The target was a phage portal protein, or possibly one domain of it, from an unclassified Candidatus Arthromitus. Its binding site was a mostly helical surface on which nonpolar side chains lay among charged ones.

Target sequence: MEYKKLKLEDLINKAGEKKGDKYVEIYIKRLDATIKAKEPDNTLILESIDILKENAHESDLHLVYNSIIEPNIKDSTLHEAYNVSRPLEILDEIFSLGEISNIAKTLLKNSGYEDNSVKLVEDIKN

Starting sequence of the 89-residue minibinder: GEEQLFEILERTIRVLNDVNDQLLDAIRRGAPREELARLITNIERYIDIFFIFFDAAVRIGADEERLRDLYNQMMRGIREFERLLEMIS

A model of the two together, with the target as the first chain:
């Protein structure tokens, strides 16, 4: 197996690109469809931990609402169609209680901590 | 990275200890079963959150001495929770 060597020109060509936003796709069996979400950052995770003290469902709503990228659940036409007054409640209209809980758990498990982000390349002398 | 994981783990332990104290207070007050059930659920979710991020910290090779100390703190919190459950039954 051969690895591309990272070159200075590669780094220069990437100048200005946002570092660090990573996405996950989550399959929802009932809907036979996927959603796309951004991996939660530490601030969002800590907020959900603090909210959980008062209300577990609100904690899940907060985490999921601020992570979903596609579909655009923040769209005002969507909220009007479901007659929701509080934005987070759109999730209760789209997903079951169990689905919201499972999406939240999946997001926590996929917050970007992997043991294979770097490794030693063997046989480099060859 | 590692410090962010430790921040999450430490926050989770602090809040778990707070909710254990709230459960003890609720038991002593004779709070409704619905309040007790909600507090129990919250504690169980904090335990789950802790081990999600503890496992992540182990995977990335975080400082073993800090992890052992945090594990021991969580185990004390779990033992307190188990003691509180015995008071309800």
């Amino acid at each position: 197996m051969e690895y591309k060597k990272l070159k200075l020109e590669d780094l220069i060509n990437k100048a200005g690109e946002k570092k660090g936003d990573k996405y996950v796709e989550i399959y929802i069996k009932r809907l036979d469809a996927t959603i796309k979400a951004k991996e939660p950052d530490n601030t969002l995770i800590l907020e959900s931990i603090d909210i959980l003290k008062e209300n577990a469902h609100e904690s899940d709503l907060h985490l999921v609402y601020n992570s979903i990228i596609e579909p655009n659940i923040k769209d005002s036409t969507l909220h009007e169609a479901y007659n929701v007054s509080r934005p987070l409640e759109i999730l209760d209209e789209i997903f079951s209680l169990g689905e919201i809980s499972n999406i939240a758990k999946t997001l926590l498990k996929n917050s970007g901590y992997e043991d294979n982000s770097v490794k030693l390349v063997e046989d480099i002398k060859n | 990275g590692e410090e962010q994981l430790f921040e999450i783990l430490e926050r989770t332990i602090r809040v778990l200890n707070d909710v254990n104290d709230q459960l003890l207070d609720a038991i002593r007050r004779g709070a409704p079963r619905e309040e007790l059930a909600r507090l129990i659920t919250n504690i169980e979710r904090y335990i789950d959150i802790f081990f999600i991020f503890f496992d992540a910290a182990v995977r990335i090779g975080a400082d073993e001495e800090r992890l052992r100390d945090l594990y021991n703190q969580m185990m004390r919190g779990i033992r307190e929770f188990e003691r509180l459950l015995e008071m309800i039954s």

At the outset, the binder's first helix laid Leu5 against target Tyr113 and Ile8 against target Ile45 and Leu46, while its Arg11 and Asp18 formed salt bridges with target Asp50 and Lys53. From the second helix, Ile49, Ile52 and Phe53 together covered target Ile45, Ile49, Leu108 and Lys109, and binder Arg45 paired with target Asp60.

All structures and all gains or losses in binding described here were computed, and none was checked by experiment. Each mutant was made from the current lead, the best design up to that point, and compared with it.

The L5E replacement was predicted to reduce affinity. Leu5, in the binder's first helix, had rested against the ring of target Tyr113. Glutamate gave up that contact and brought a negative charge close to target Glu114, so lost nonpolar contact and charge repulsion probably both contributed. The starting design remained the current lead.

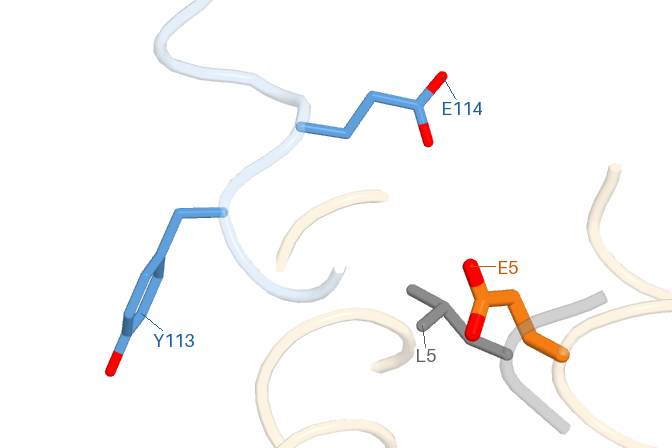
L5E beside target Tyr113 and Glu114, with the old side chain in gray, the new one in orange and target residues in blue. Throughout, dashed lines are the polar contacts of just the one model drawn; the text counts only contacts that most of the models share.

As far as modelled binding went, N72E was neutral. Position 72 lay in the binder's third helix, where neither asparagine nor glutamate kept up any contact with the target. The replacement was not carried forward.

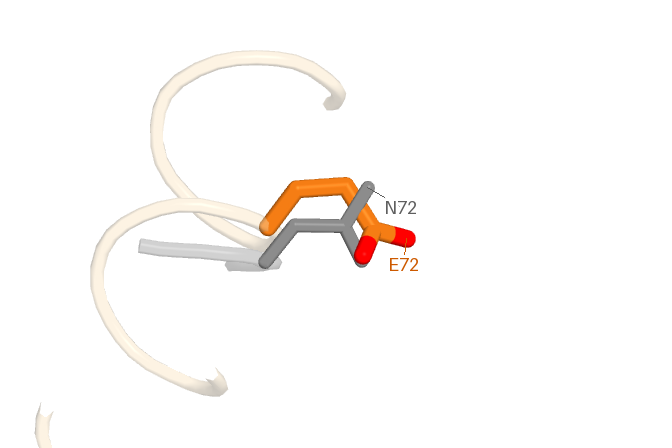
N72E, with no target residue near enough to be drawn.

The computed affinity of the N42A mutant came out ahead of the current lead. Binder Asn42, in the second helix, had hydrogen-bonded to the backbone of target Leu52 and Lys53, whereas alanine only grazed Leu52. Binder Arg38 now bonded to the Lys53 backbone instead, and binder Val15 lost contact with that residue. This exchange did not clearly explain the gain. The mutant became the current lead.

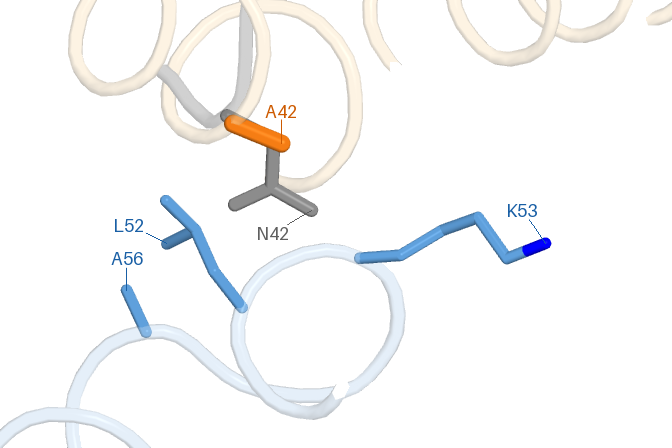
N42A with target Leu52, Lys53 and Ala56.

The double replacement Q22Y+Y46V was predicted to enhance affinity. In the first helix, Tyr22 lay against target Lys53, which glutamine had scarcely reached; an aromatic ring can make a good partner for the hydrocarbon stem of lysine. In the second helix, Val46 kept the contact with target Leu52 but surrendered the tyrosine's packing and backbone hydrogen bonds with target Ile49 and Lys53.

Meanwhile, binder Arg11 and Thr12 settled against target Ile49, and Arg11 also against target Asp50, suggesting that the smaller valine let the first helix fit more closely. Neither replacement was tested alone, so the credit could not be divided. Both joined N42A in the current lead.

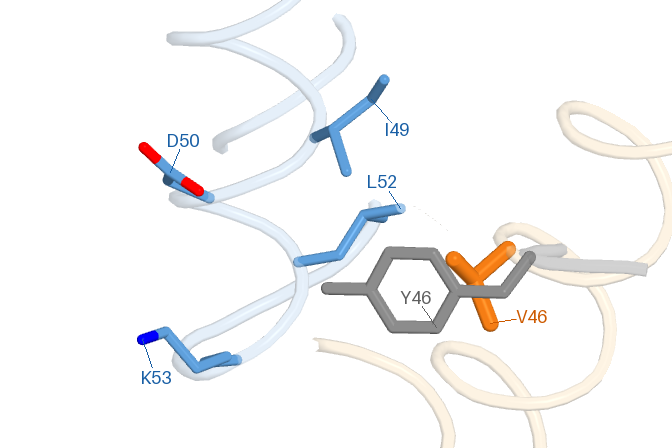
Y46V with target Ile49, Asp50, Leu52 and Lys53.

For predicted binding, R59E was neutral. Arg59, in the binder's second helix, by now only brushed target Tyr113 and Asp115, and glutamate made no lasting contact. Binder Gln4 gained a contact with target Tyr113. The position seemed too peripheral for a charge reversal to matter, and arginine stayed.

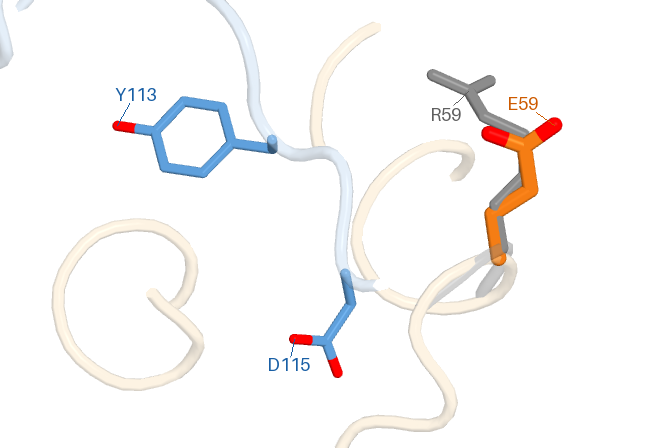
R59E with target Tyr113 and Asp115.

Set against the current lead, Y22F+I49V came out even in computed affinity. Binder Phe22 met target Lys53 as tyrosine had, which suggested that the hydroxyl was dispensable. Binder Val49, though one carbon smaller than isoleucine, still reached target Ile49 and Leu108 from the second helix. This conservative pair was not adopted.

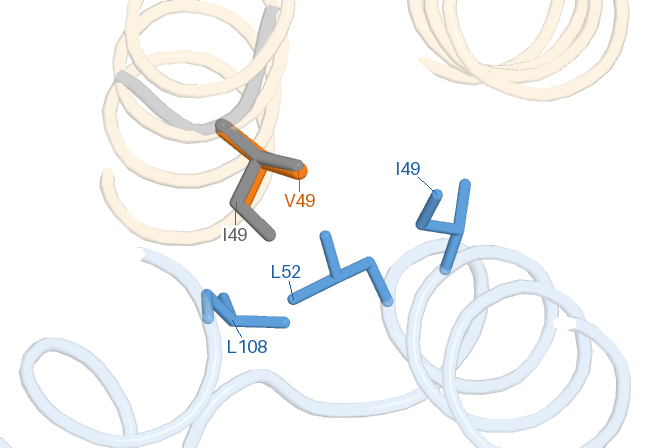
The binder's I49V replacement with target Ile49, Leu52 and Leu108.

The I49E+R59M mutant was predicted to lose a great deal of affinity. Binder Ile49 had nestled against target Ile49 and Leu108, while binder Arg59 had skimmed target Tyr113 and Asp115. The mutant could not be placed reliably on the target, so its contacts were unknown. The cost of burying a carboxylate in a nonpolar patch was the likeliest cause, given the earlier tolerance at position 59, but I49E was not tested alone. Both replacements were dropped.

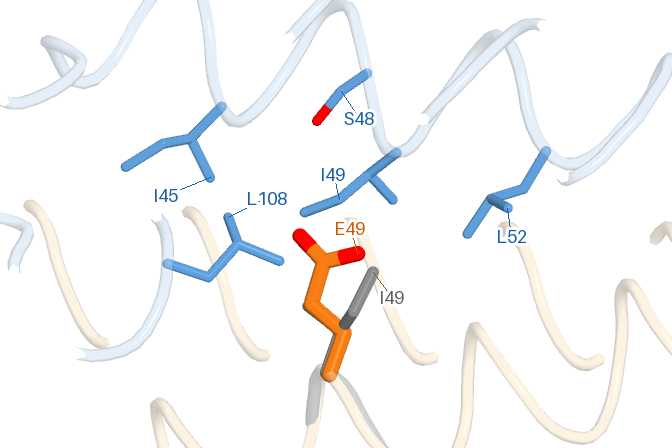
I49E laid onto the earlier design's pose, with target Ile45, Ser48, Ile49, Leu52 and Leu108.

In terms of modelled binding, R45E+I49V was severely detrimental. From the second helix, Arg45 had lain along target Leu52, formed a salt bridge with target Asp60 and hydrogen-bonded to target Ser101. Glutamate managed only a glancing contact with target Lys105. Binder Val49 no longer engaged the target, and binder Asp18 and Tyr22 lost their packing against target Lys53. Because I49V had been tolerated alongside Y22F, the charge reversal opposite Asp60 was the more probable cause. The current lead stood.

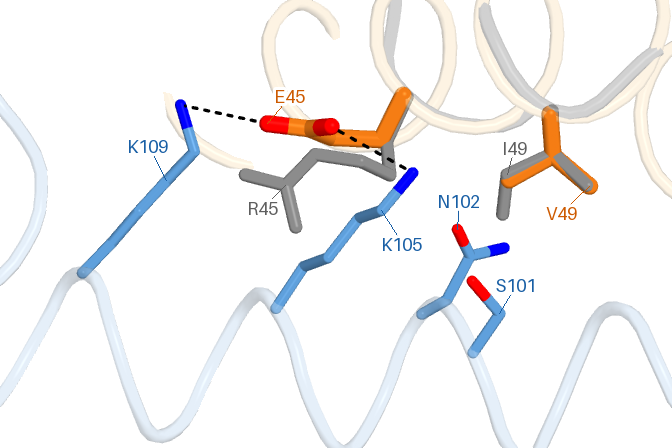
R45E+I49V, with the old binder laid onto the new pose near target Ser101, Asn102, Lys105 and Lys109.

The expected affinity of the A42Y mutant fell behind that of the current lead. Binder Ala42 had made only light contact with target Leu52 and Ala56. Tyrosine spread across target Glu54, Asn55 and Ala56 and hydrogen-bonded to the Glu54 backbone, while binder Arg38 lost the bond it had by then formed to that backbone. The bulky ring may have displaced a better interaction than it supplied. Alanine was retained.

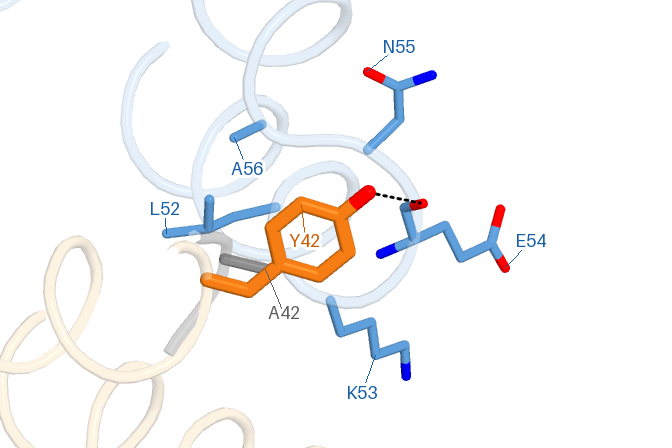
A42Y with the target segment from Leu52 to Ala56.

V19A was an affinity-reducing replacement in the predictions. Val19, in the binder's first helix, had pressed against target Lys53, and alanine fell short of it. The bond from binder Arg38 to the backbone of target Glu54 also disappeared. Valine's branched side chain probably helped to enclose the lysine stem, and it was kept.

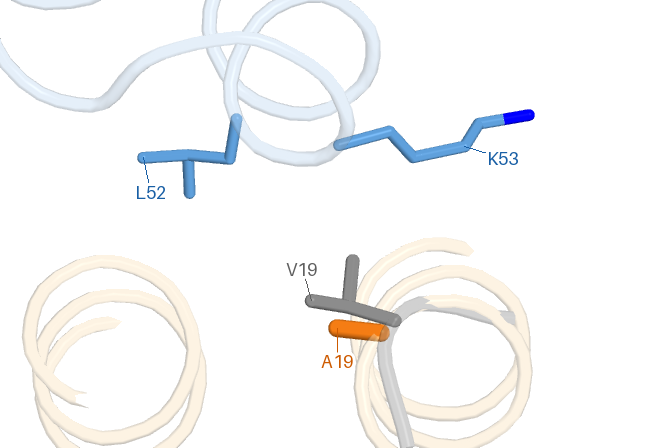
V19A with target Leu52 and Lys53.

Where computed binding was concerned, R45S was highly detrimental. Serine kept none of the arginine's interactions with target Leu52, Asp60 and Ser101. The binder shifted, leaving Ser45 in faint contact with target Ile45, Leu108 and Tyr113, and binder Leu5 and Phe53 came away from Tyr113. This single replacement isolated the importance of Arg45, whose length and positive charge apparently held the binder in register. The mutant was discarded.

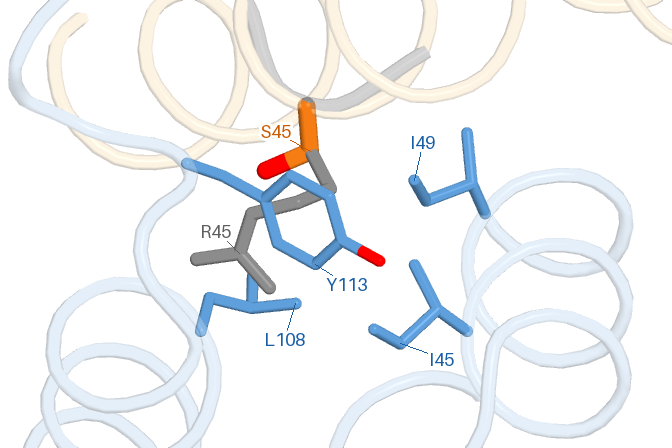
R45S, with the old binder laid onto the new pose near target Ile45, Ile49, Leu108 and Tyr113.

The E7N mutant drew level with the current lead in predicted affinity. Glu7, in the first helix, had hydrogen-bonded to target Asn42 and leaned on target Leu46, while the shorter asparagine merely grazed Leu46. Those contacts seemed to be worth little, perhaps because water could satisfy the same polar groups. Glu7 remained.

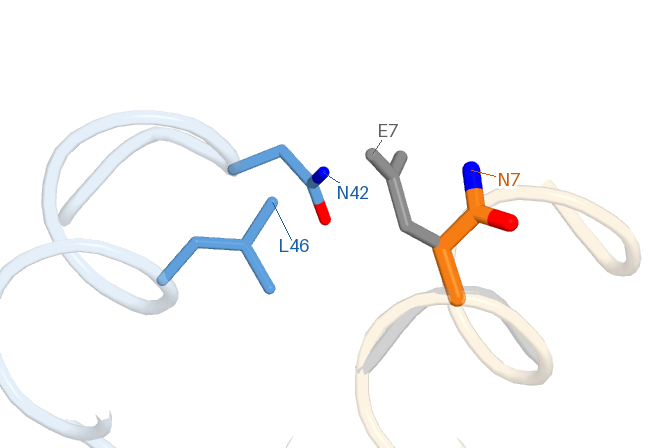
E7N with target Asn42 and Leu46.

A42N, which restored the binder's original residue, was affinity-neutral in the modelled complex. Where alanine had touched the target only lightly, asparagine hydrogen-bonded to the backbone of target Leu52, Glu54 and Ala56 and lay against Leu52 and Asn55. Elsewhere contacts were traded: binder Val15 gained target Leu52, for example, while binder Asp18 lost its packing with target Lys53. Alanine's earlier advantage thus appeared to depend on its surroundings, which Q22Y+Y46V had since altered. The current lead kept Ala42.

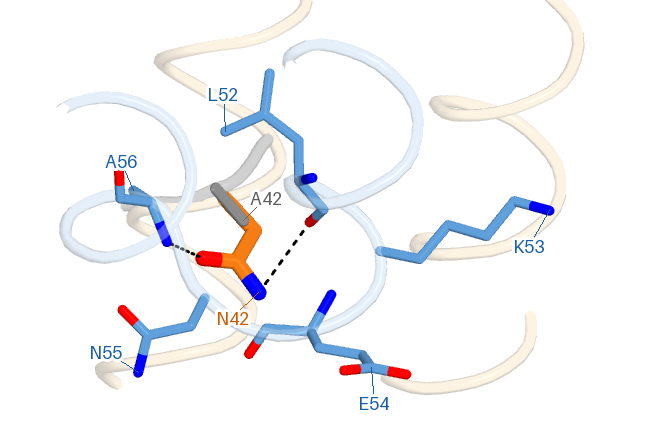
A42N with the target segment from Leu52 to Ala56.

Q4G neither helped nor harmed predicted binding. Gln4, near the start of the first helix, had rested against target Asn42. Glycine hydrogen-bonded to that residue through its backbone, while binder Glu7 lost its own bond to it. The glutamine side chain appeared dispensable, but the replacement was not taken up.

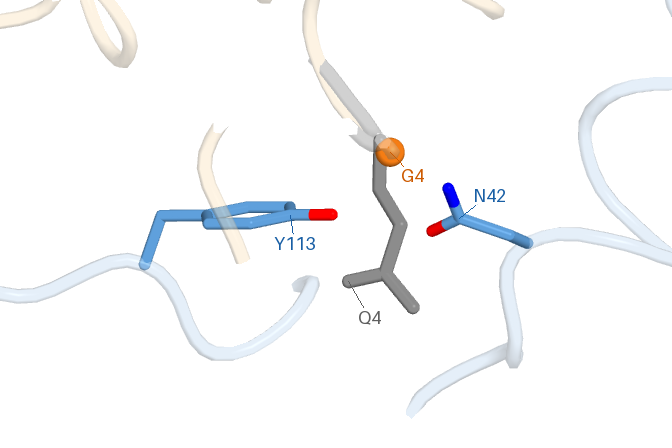
Q4G with target Asn42 and Tyr113.

The computed affinity of the Y22W mutant came out even with the current lead. Tryptophan covered target Lys53 as tyrosine had, and a salt bridge appeared elsewhere between binder Arg59 and target Glu114 without evident benefit. A larger ring seemed to offer the lysine nothing more, and Tyr22 stayed.

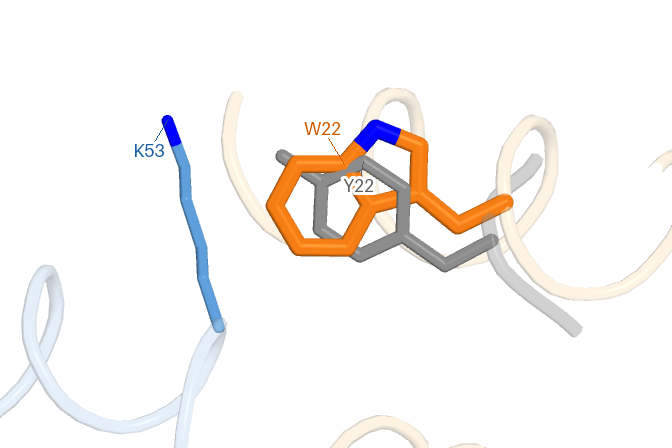
Y22W with target Lys53.

T41V was predicted to be affinity-neutral. At this second-helix position, threonine and the similarly shaped valine both lay just within reach of target Ala56. Exchanging a hydroxyl for a methyl group presumably buried little extra surface, and the replacement was not kept.

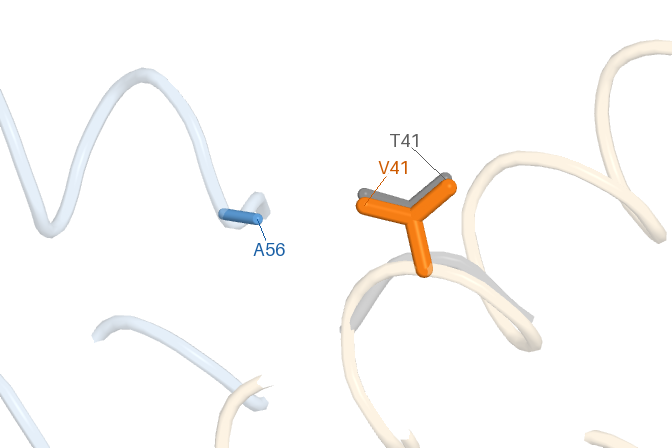
T41V with target Ala56.

The best design overall was therefore Q22Y+N42A+Y46V. It was predicted to bind far better than the starting design, and its interface was modelled with confidence.

Final sequence: GEEQLFEILERTIRVLNDVNDYLLDAIRRGAPREELARLITAIERVIDIFFIFFDAAVRIGADEERLRDLYNQMMRGIREFERLLEMIS

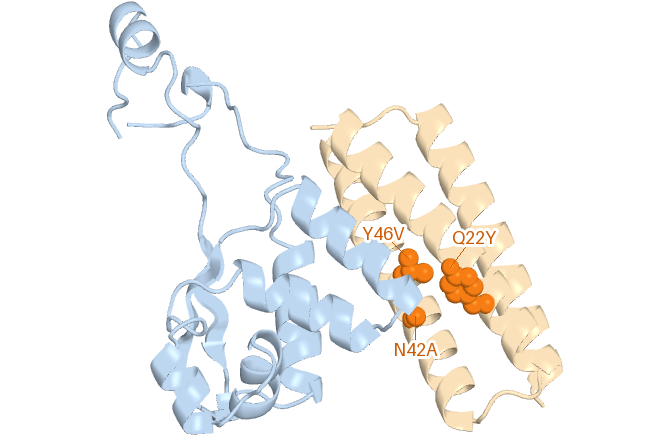
The whole final complex, with the target in pale blue, the binder in pale orange and the side chains that differ from the start as orange spheres.

Taken together, the predictions favored a binder with arginine at position 45, reaching past target Leu52 to Asp60 and Ser101. They also favored nonpolar cover for target Ile45, Ile49, Leu108 and Tyr113. This came from leucine at binder position 5 and a branched aliphatic residue at 49, supported by binder Ile8, Ile52 and Phe53, which were never varied. Around target Lys53, the preferred arrangement had valine at binder position 19 and an aromatic ring at 22, the latter introduced together with valine at 46. The salt bridges of binder Arg11 and Asp18 persisted, although their worth was untested.

Binder positions 4, 7, 41, 59 and 72 tolerated the single replacements tried, and position 42 accepted alanine or asparagine in the final setting. The things to avoid, according to the predictions, were losing the arginine at 45, trimming valine to alanine at 19, placing a bulky ring at 42, and putting a negative charge at 5 or, most probably, at 49.